# A minibinder against a pyruvate/ketoisovalerate oxidoreductase domain

The target comes from a Nitrospirota bacterium's pyruvate/ketoisovalerate oxidoreductase catalytic domain-containing protein: MYEELIIAGFGGQGIIFAGKLLAHAGLKEGKEVVYFPSYGAEMRGGTANCTVIVSDSPIASPVVANPQNALMMSHPSYLKFLPRIKAKGKALINSSLVKEELFREDIEIIKIPANEIAERIGSSRIANMVALGAWVKKQG

The starting binder has 67 residues: MDELEEELVELTRLLRRLGSDIAVAVINAFEARRRQIDEDGEGSITREELRLIIEAFKTPIRYLERN

A model of the two together, with the target as the first chain:
Amino acid sequence: MYEELIIAGFGGQGIIFAGKLLAHAGLKEGKEVVYFPSYGAEMRGGTANCTVIVSDSPIASPVVANPQNALMMSHPSYLKFLPRIKAKGKALINSSLVKEELFREDIEIIKIPANEIAERIGSSRIANMVALGAWVKKQG
Amino acid sequence: MDELEEELVELTRLLRRLGSDIAVAVINAFEARRRQIDEDGEGSITREELRLIIEAFKTPIRYLERN
Repeated sequence: MYEELIIAGFGGQGIIFAGKLLAHAGLKEGKEVVYFPSYGAEMRGGTANCTVIVSDSPIASPVVANPQNALMMSHPSYLKFLPRIKAKGKALINSSLVKEELFREDIEIIKIPANEIAERIGSSRIANMVALGAWVKKQG
Repeated sequence: MDELEEELVELTRLLRRLGSDIAVAVINAFEARRRQIDEDGEGSITREELRLIIEAFKTPIRYLERN
């Protein structure tokens, strides 16, 4: 088993919290785990992202230039990370905040209105966790 | 059984139905967070926060099953 994921958007605490949940899950299962949070001062606004790798085997590098999976919670993160996803990879797009304007036919696109769902549950703070739940569903 | 425990059991059922290694790992992570609350561990989330993230996982699973 080898899963690599970048979670990206605004507001680092929510993205880091979702990444920590996934990393903790891997550790509890006795897997090799990378958890690498990052904050960027990008030209299109500051972004926060988190790289999580969960593997049955040793992990050579925490740096993932071309992720298998990306959860893109904001429009700047979508513009940055959609082009970087590997062919046959998965893209989760938060349709609450992202207007699709880039084209890829070689990846699976999952759209979920994560902020609207989070608000209906009771807190906008959990939108990143909604997106993570959707991604876990699609890993089956 | 209290309401939070009932919610966790339901999430566990949904995640086990998916059958993936990552879904099982997530089950164990949620159970660990529940125990941390009971043990009043430092840095534990509140019962309400745990309820919210349980719903955050359950809702999109159900949403995607219908679509």

The site is largely helical and hydrophobic. Binder helix 2 lies along target L21 through E29, while helix 3 covers target I117, I121 and M129 through K138. All structures and outcomes here are model predictions, untested by experiment.

Each mutant is compared with the baseline, the best design so far. Mutations are always in the binder, and the residues they touch are the target's.

## Helices 2 and 3 against the target

The first mutant combines V24M and P60I. V24 grazes target E29, and P60 rests on V130, G133 and A134. The predicted hold on the target is far looser, and the baseline stays. No reliable pose emerges. Branched isoleucine may be too bulky against target G133 and A134, though neither mutation is tested alone.

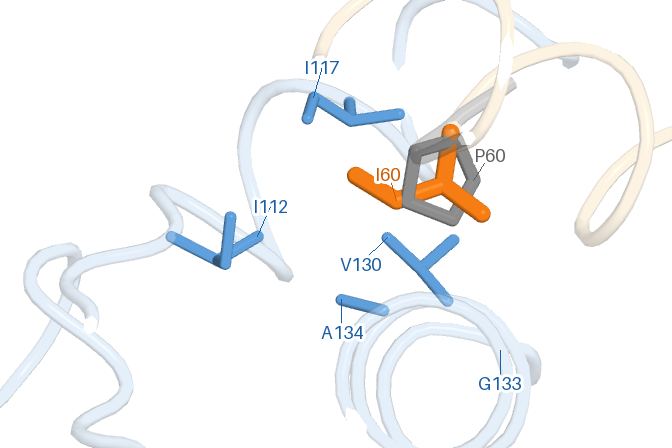
P60I near target V130, G133 and A134, with the old side chain gray, the new one orange and target residues blue. The close-ups each come from a single predicted structure, whose polar contacts are dashed; the discussion ignores those that don't recur across predictions.

Next come A23R and A25I. Binder A23 brushes target V136, and binder A25 meets target A25 and E29. Predicted binding moves sharply downward. R23 hydrogen-bonds to the backbone of V136, K137 and Q139, and I25 adds K31, but binder L18 loses V136. Despite the extra contacts, larger residues may disturb how helix 2 sits.

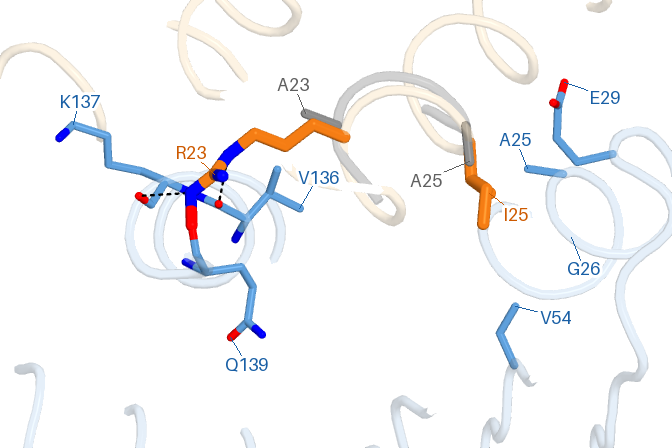
A25I and A23R near target A25, E29, V136, K137 and Q139.

A29S and E55K alter an alanine touching target A25 and a glutamate lying against I121. The model says the pair likely diminishes binding. S29 adds a hydrogen bond to H24, and K55 keeps I121. Partly burying a hydroxyl may cost more than that bond repays, or the charge reversal may matter.

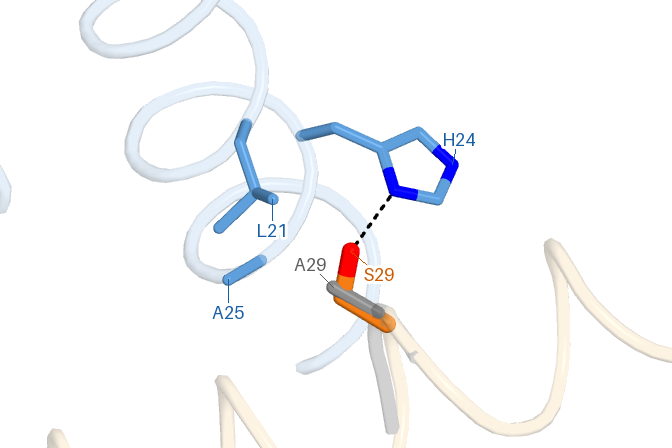
A29S beside target L21, H24 and A25.

E49A removes a side chain with no stable target contact, while L64I reshapes one nestled against A134, K137 and K138. Predicted affinity is much lower, with no dependable pose. Isoleucine branches nearer the backbone than leucine and may fit poorly, but E49 could also support the binder's fold.

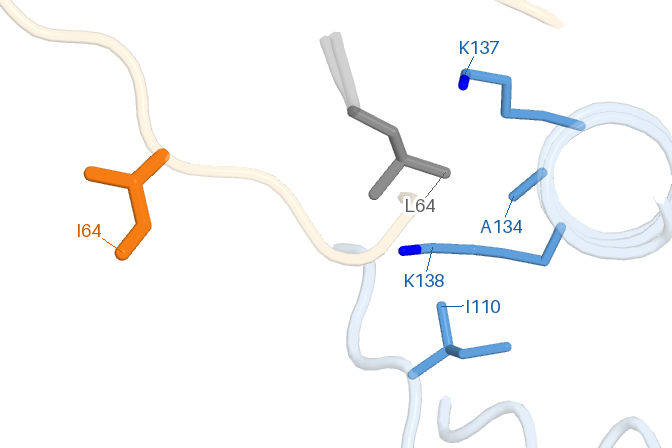
L64I overlaid on the baseline pose, with target I110, A134, K137 and K138.

I22F and F57Y follow. I22 touches target L22 and Q139, and F57 sits among L21, M129, L132, G133 and V136. The modelled grip is much looser, and the binder finds no convincing placement. Tyrosine's hydroxyl may lack a partner in this greasy pocket, or F22 may crowd its neighbors.

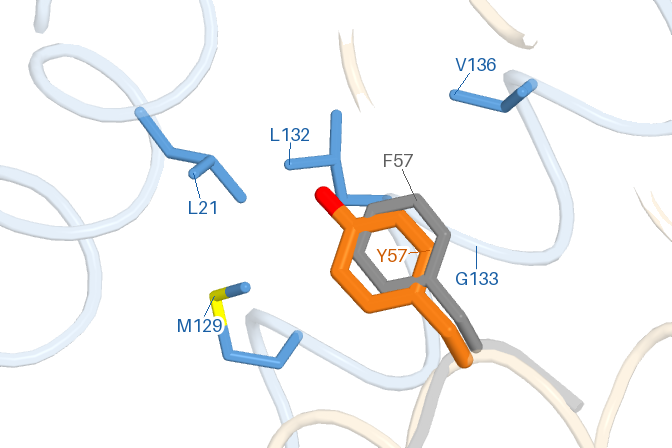
F57Y among target L21, M129, L132, G133 and V136.

## Around target H24 and G133

R33Y replaces an arginine that leans on target L21 and hydrogen-bonds to H24. With it comes P60A, against V130, G133 and A134. The predicted direction of binding is upward, and this mutant becomes the baseline. Y33 lies against L21 and H24, and A60 keeps proline's contacts. Binder L64 gains I110, while F30 loses L21. Alanine plausibly steadies helix 3 by restoring a backbone hydrogen bond, though tyrosine may contribute too.

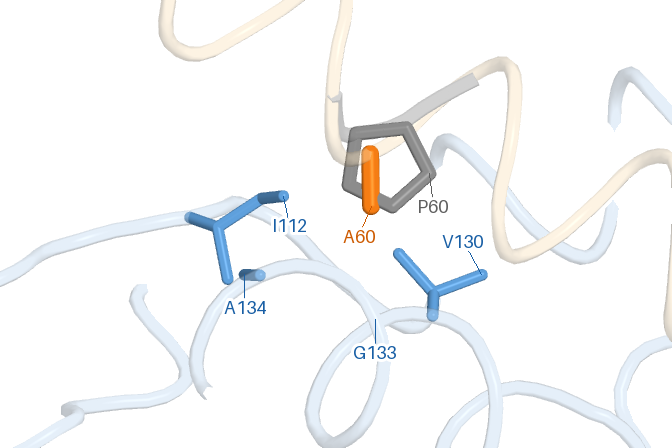
P60A facing target V130, G133 and A134.

A32G trims a residue skimming target H24 and K28, and F57M changes the ring contacting M129, L132, G133 and V136. According to the model, binding is likely about unchanged, so the baseline stays. G32 makes no lasting contact, M57 keeps all but L132, and binder F30 regains L21. Flexible, nonpolar methionine seems an adequate substitute.

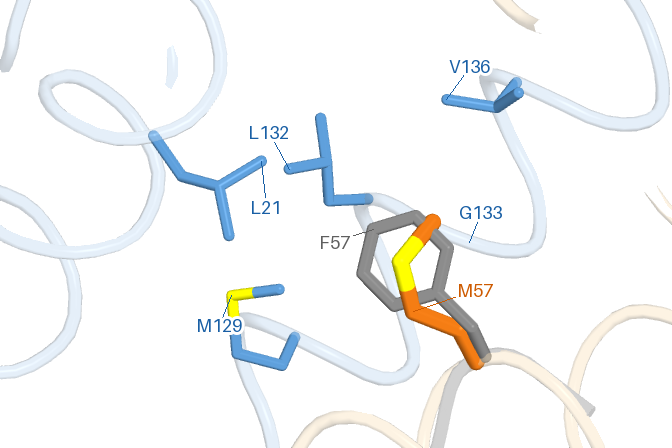
F57M with target M129, L132, G133 and V136.

L18F and L64N replace two leucines, the first touching target V136 and K137, the second I110, A134, K137 and K138. Computed affinity is lower. F18 keeps only K137, and N64 merely brushes the two lysines. Binder I61 trades packing on K137 for a backbone hydrogen bond. Lost hydrophobic cover is a likely cause.

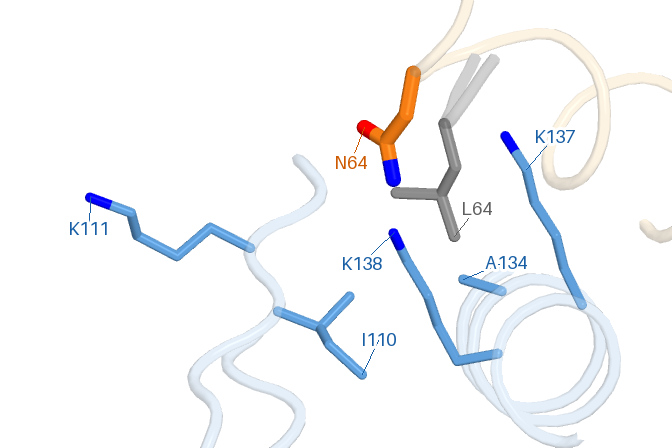
L64N near target I110, A134, K137 and K138.

A56Y and T59M enlarge residues that meet target I126, M129 and V130, and I117, respectively. The predicted hold loosens greatly, leaving no trustworthy pose. A56 lies close against the target, so tyrosine probably has no room, although M59 cannot be cleared.

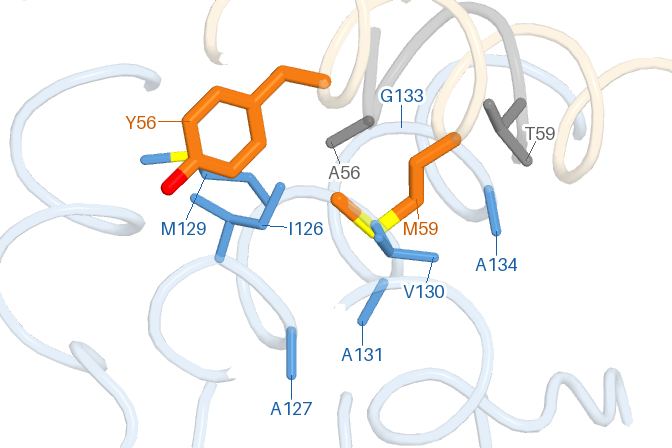
A56Y and T59M overlaid on the baseline pose, with target I126, M129, V130 and G133.

L14M alters a residue with no persistent target contact, and A29L one touching only target A25. Predicted binding shifts upward, and both mutations join the baseline. M14 still makes no steady contact, while L29 spans L21, H24 and A25. Binder D21 gains a salt bridge to K31, I22 reaches V54 and N28 packs against E29, though L18 loses V136. Leucine probably fills nonpolar space that alanine and serine leave open, but its effect is not isolated.

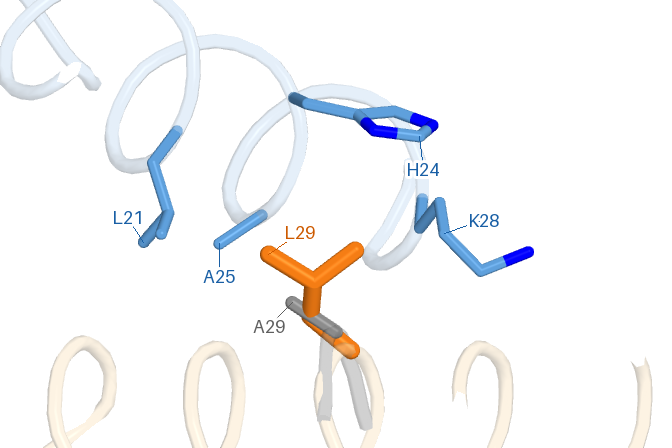
A29L against target L21, H24, A25 and K28.

## Near the target's chain ends

D21L and I61V come next. D21 touches target M1 and pairs with K31, close to the like-charged D56, while I61 rests on K137. In the model, these mutations likely weaken binding. L21 of the binder keeps M1, and V61 keeps K137, but the salt bridge goes. Binder I22 swaps L22 for W135, L29 gains K28 and V26 loses V136. The missing charge pair is one plausible explanation.

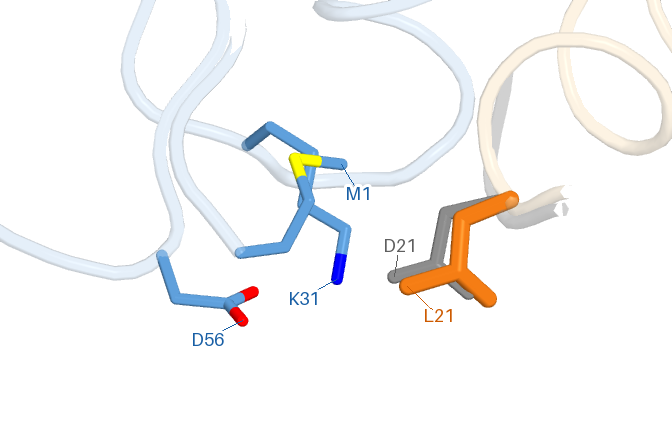
D21L near target M1, K31 and D56.

S20D changes a loop residue grazing target Q139 and G140, and E55A shortens the side chain on I121. Expected affinity is similar, and neither is kept. D20 settles against Q139 and G140, while A55 nearly leaves I121. Binder I22 loses L22 and V26 loses V136. The gains and losses may be minor or may cancel.

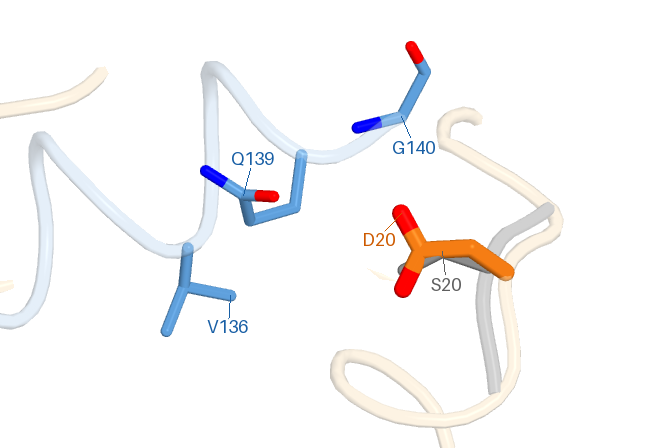
S20D beside target Q139 and G140.

L18I and V26F modify residues touching target K137 and V136, respectively. The modelled hold stays much as it was, as does the baseline. I18 keeps K137, and F26 spreads across L21, L22, A25, L132 and V136. Binder F30 loses L21 and F57 loses M129, so the ring may mostly redistribute packing.

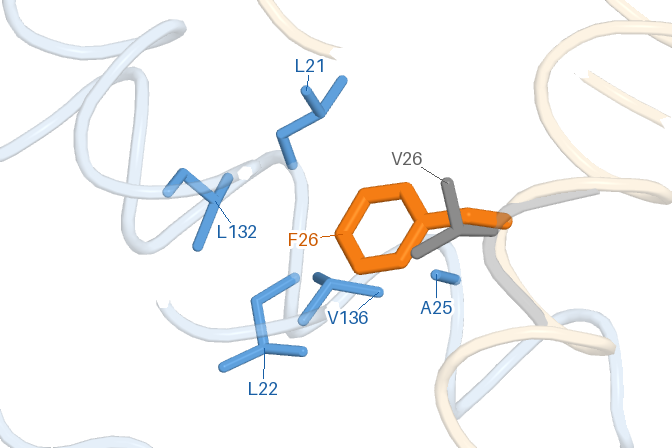
V26F among target L21, L22, A25, L132 and V136.

## Along target I121 to K137, and the K31 patch

A56N and F57L change neighbors: A56 meets target M129 and V130, and F57 meets M129, L132, G133 and V136. Predicted binding falls steeply, with no credible pose. Since methionine is tolerated at 57, suspicion leans toward asparagine, which like tyrosine is larger and more polar than alanine. Leucine's shape could also be at fault.

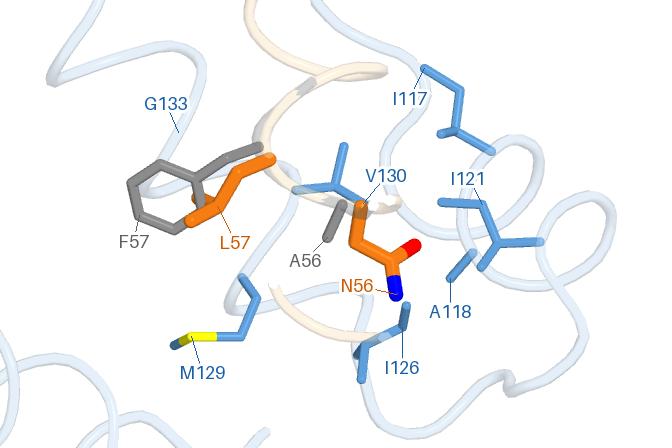
F57L and A56N overlaid on the baseline pose, with target I126, M129, V130 and G133.

L18I returns with E55M, at positions touching target K137 and I121. The model suggests no real effect on binding, and neither is adopted. Both contacts persist, though binder V26 loses V136. Position 55 appears to accept varied side chains.

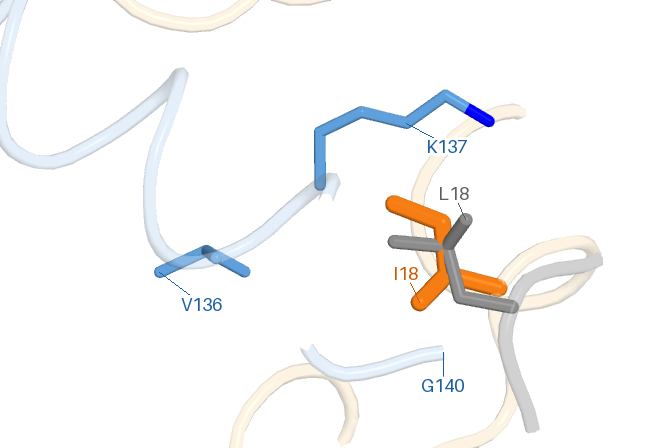
L18I near target V136, K137 and G140.

D21E lengthens the acid paired with target K31, and A32D replaces an alanine resting on K28. Predicted affinity is comparable, so the baseline stands. E21 preserves the salt bridge, still near D56, and D32 forms another with K28. Competition from water may explain why the added pair earns nothing evident.

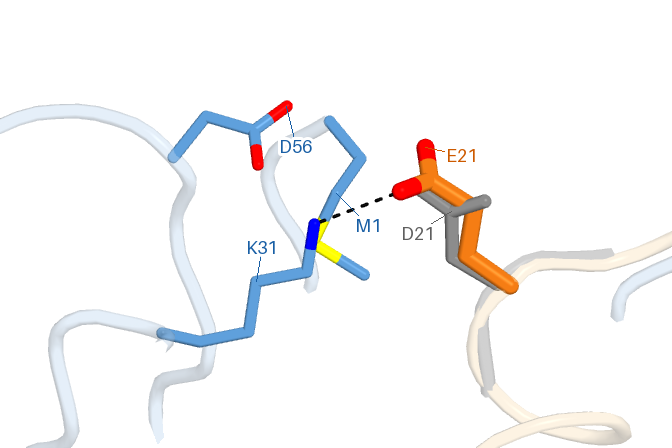
D21E with target M1, K31 and D56.

V24M reappears with L52F. V24 skims target E29, and L52 contacts S123 and I126. The computed hold is essentially unchanged, and the baseline remains. M24 still only skims E29, while F52 adds I121 and G122 without evident benefit. Tolerance of V24M here points toward P60I as the first mutant's problem, although the baseline differs.

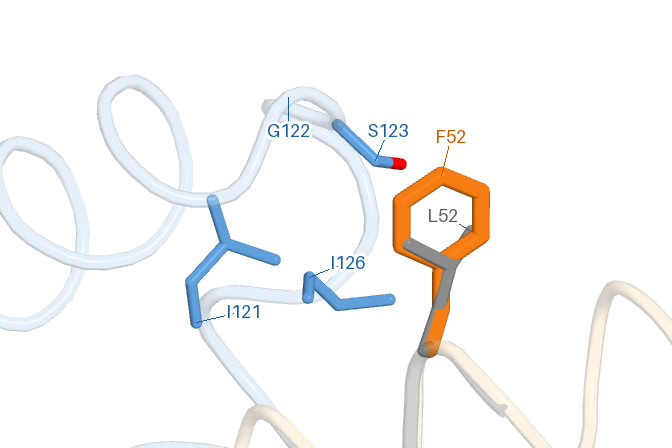
L52F against target I121, G122, S123 and I126.

## What the target wants from a binder

The best design carries L14M, A29L, R33Y and P60A: MDELEEELVELTRMLRRLGSDIAVAVINLFEAYRRQIDEDGEGSITREELRLIIEAFKTAIRYLERN

It is predicted to bind far better than the starting design, with a confidently modelled interface.

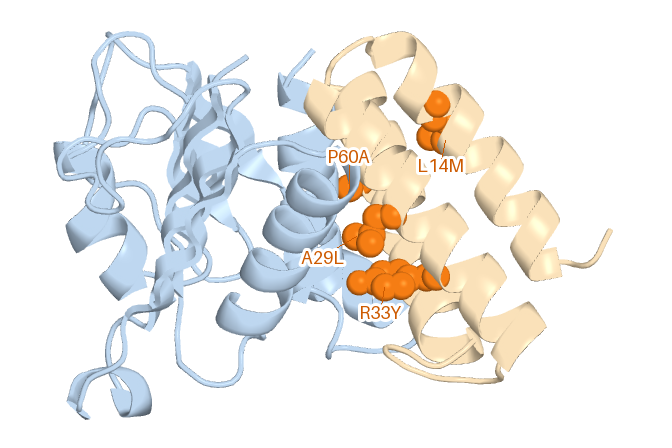
The final complex, with the target pale blue, the binder pale orange and side chains differing from the start as orange spheres.

The predictions favor a close, hydrophobic fit along binder helix 3: alanine at 56 and 60 against target M129 through A134, phenylalanine or methionine at 57, and leucine at 64 between target I110 and K138. On helix 2, they favor isoleucine at 22, small residues at 23 and 25, leucine at 29 over target L21, H24 and A25, and an acid at 21 facing K31. Binder M14 and Y33 make no steady target contact in the final model, so their roles are uncertain.

The predictions argue against bulk at 56 and 60, polar groups at 29, 56, 57 and 64, and losing the charge at 21. Extra contacts from binder positions 20, 26, 32 and 52 bring no clear predicted gain. Because every mutant pairs two mutations, these preferences for single positions remain inferences.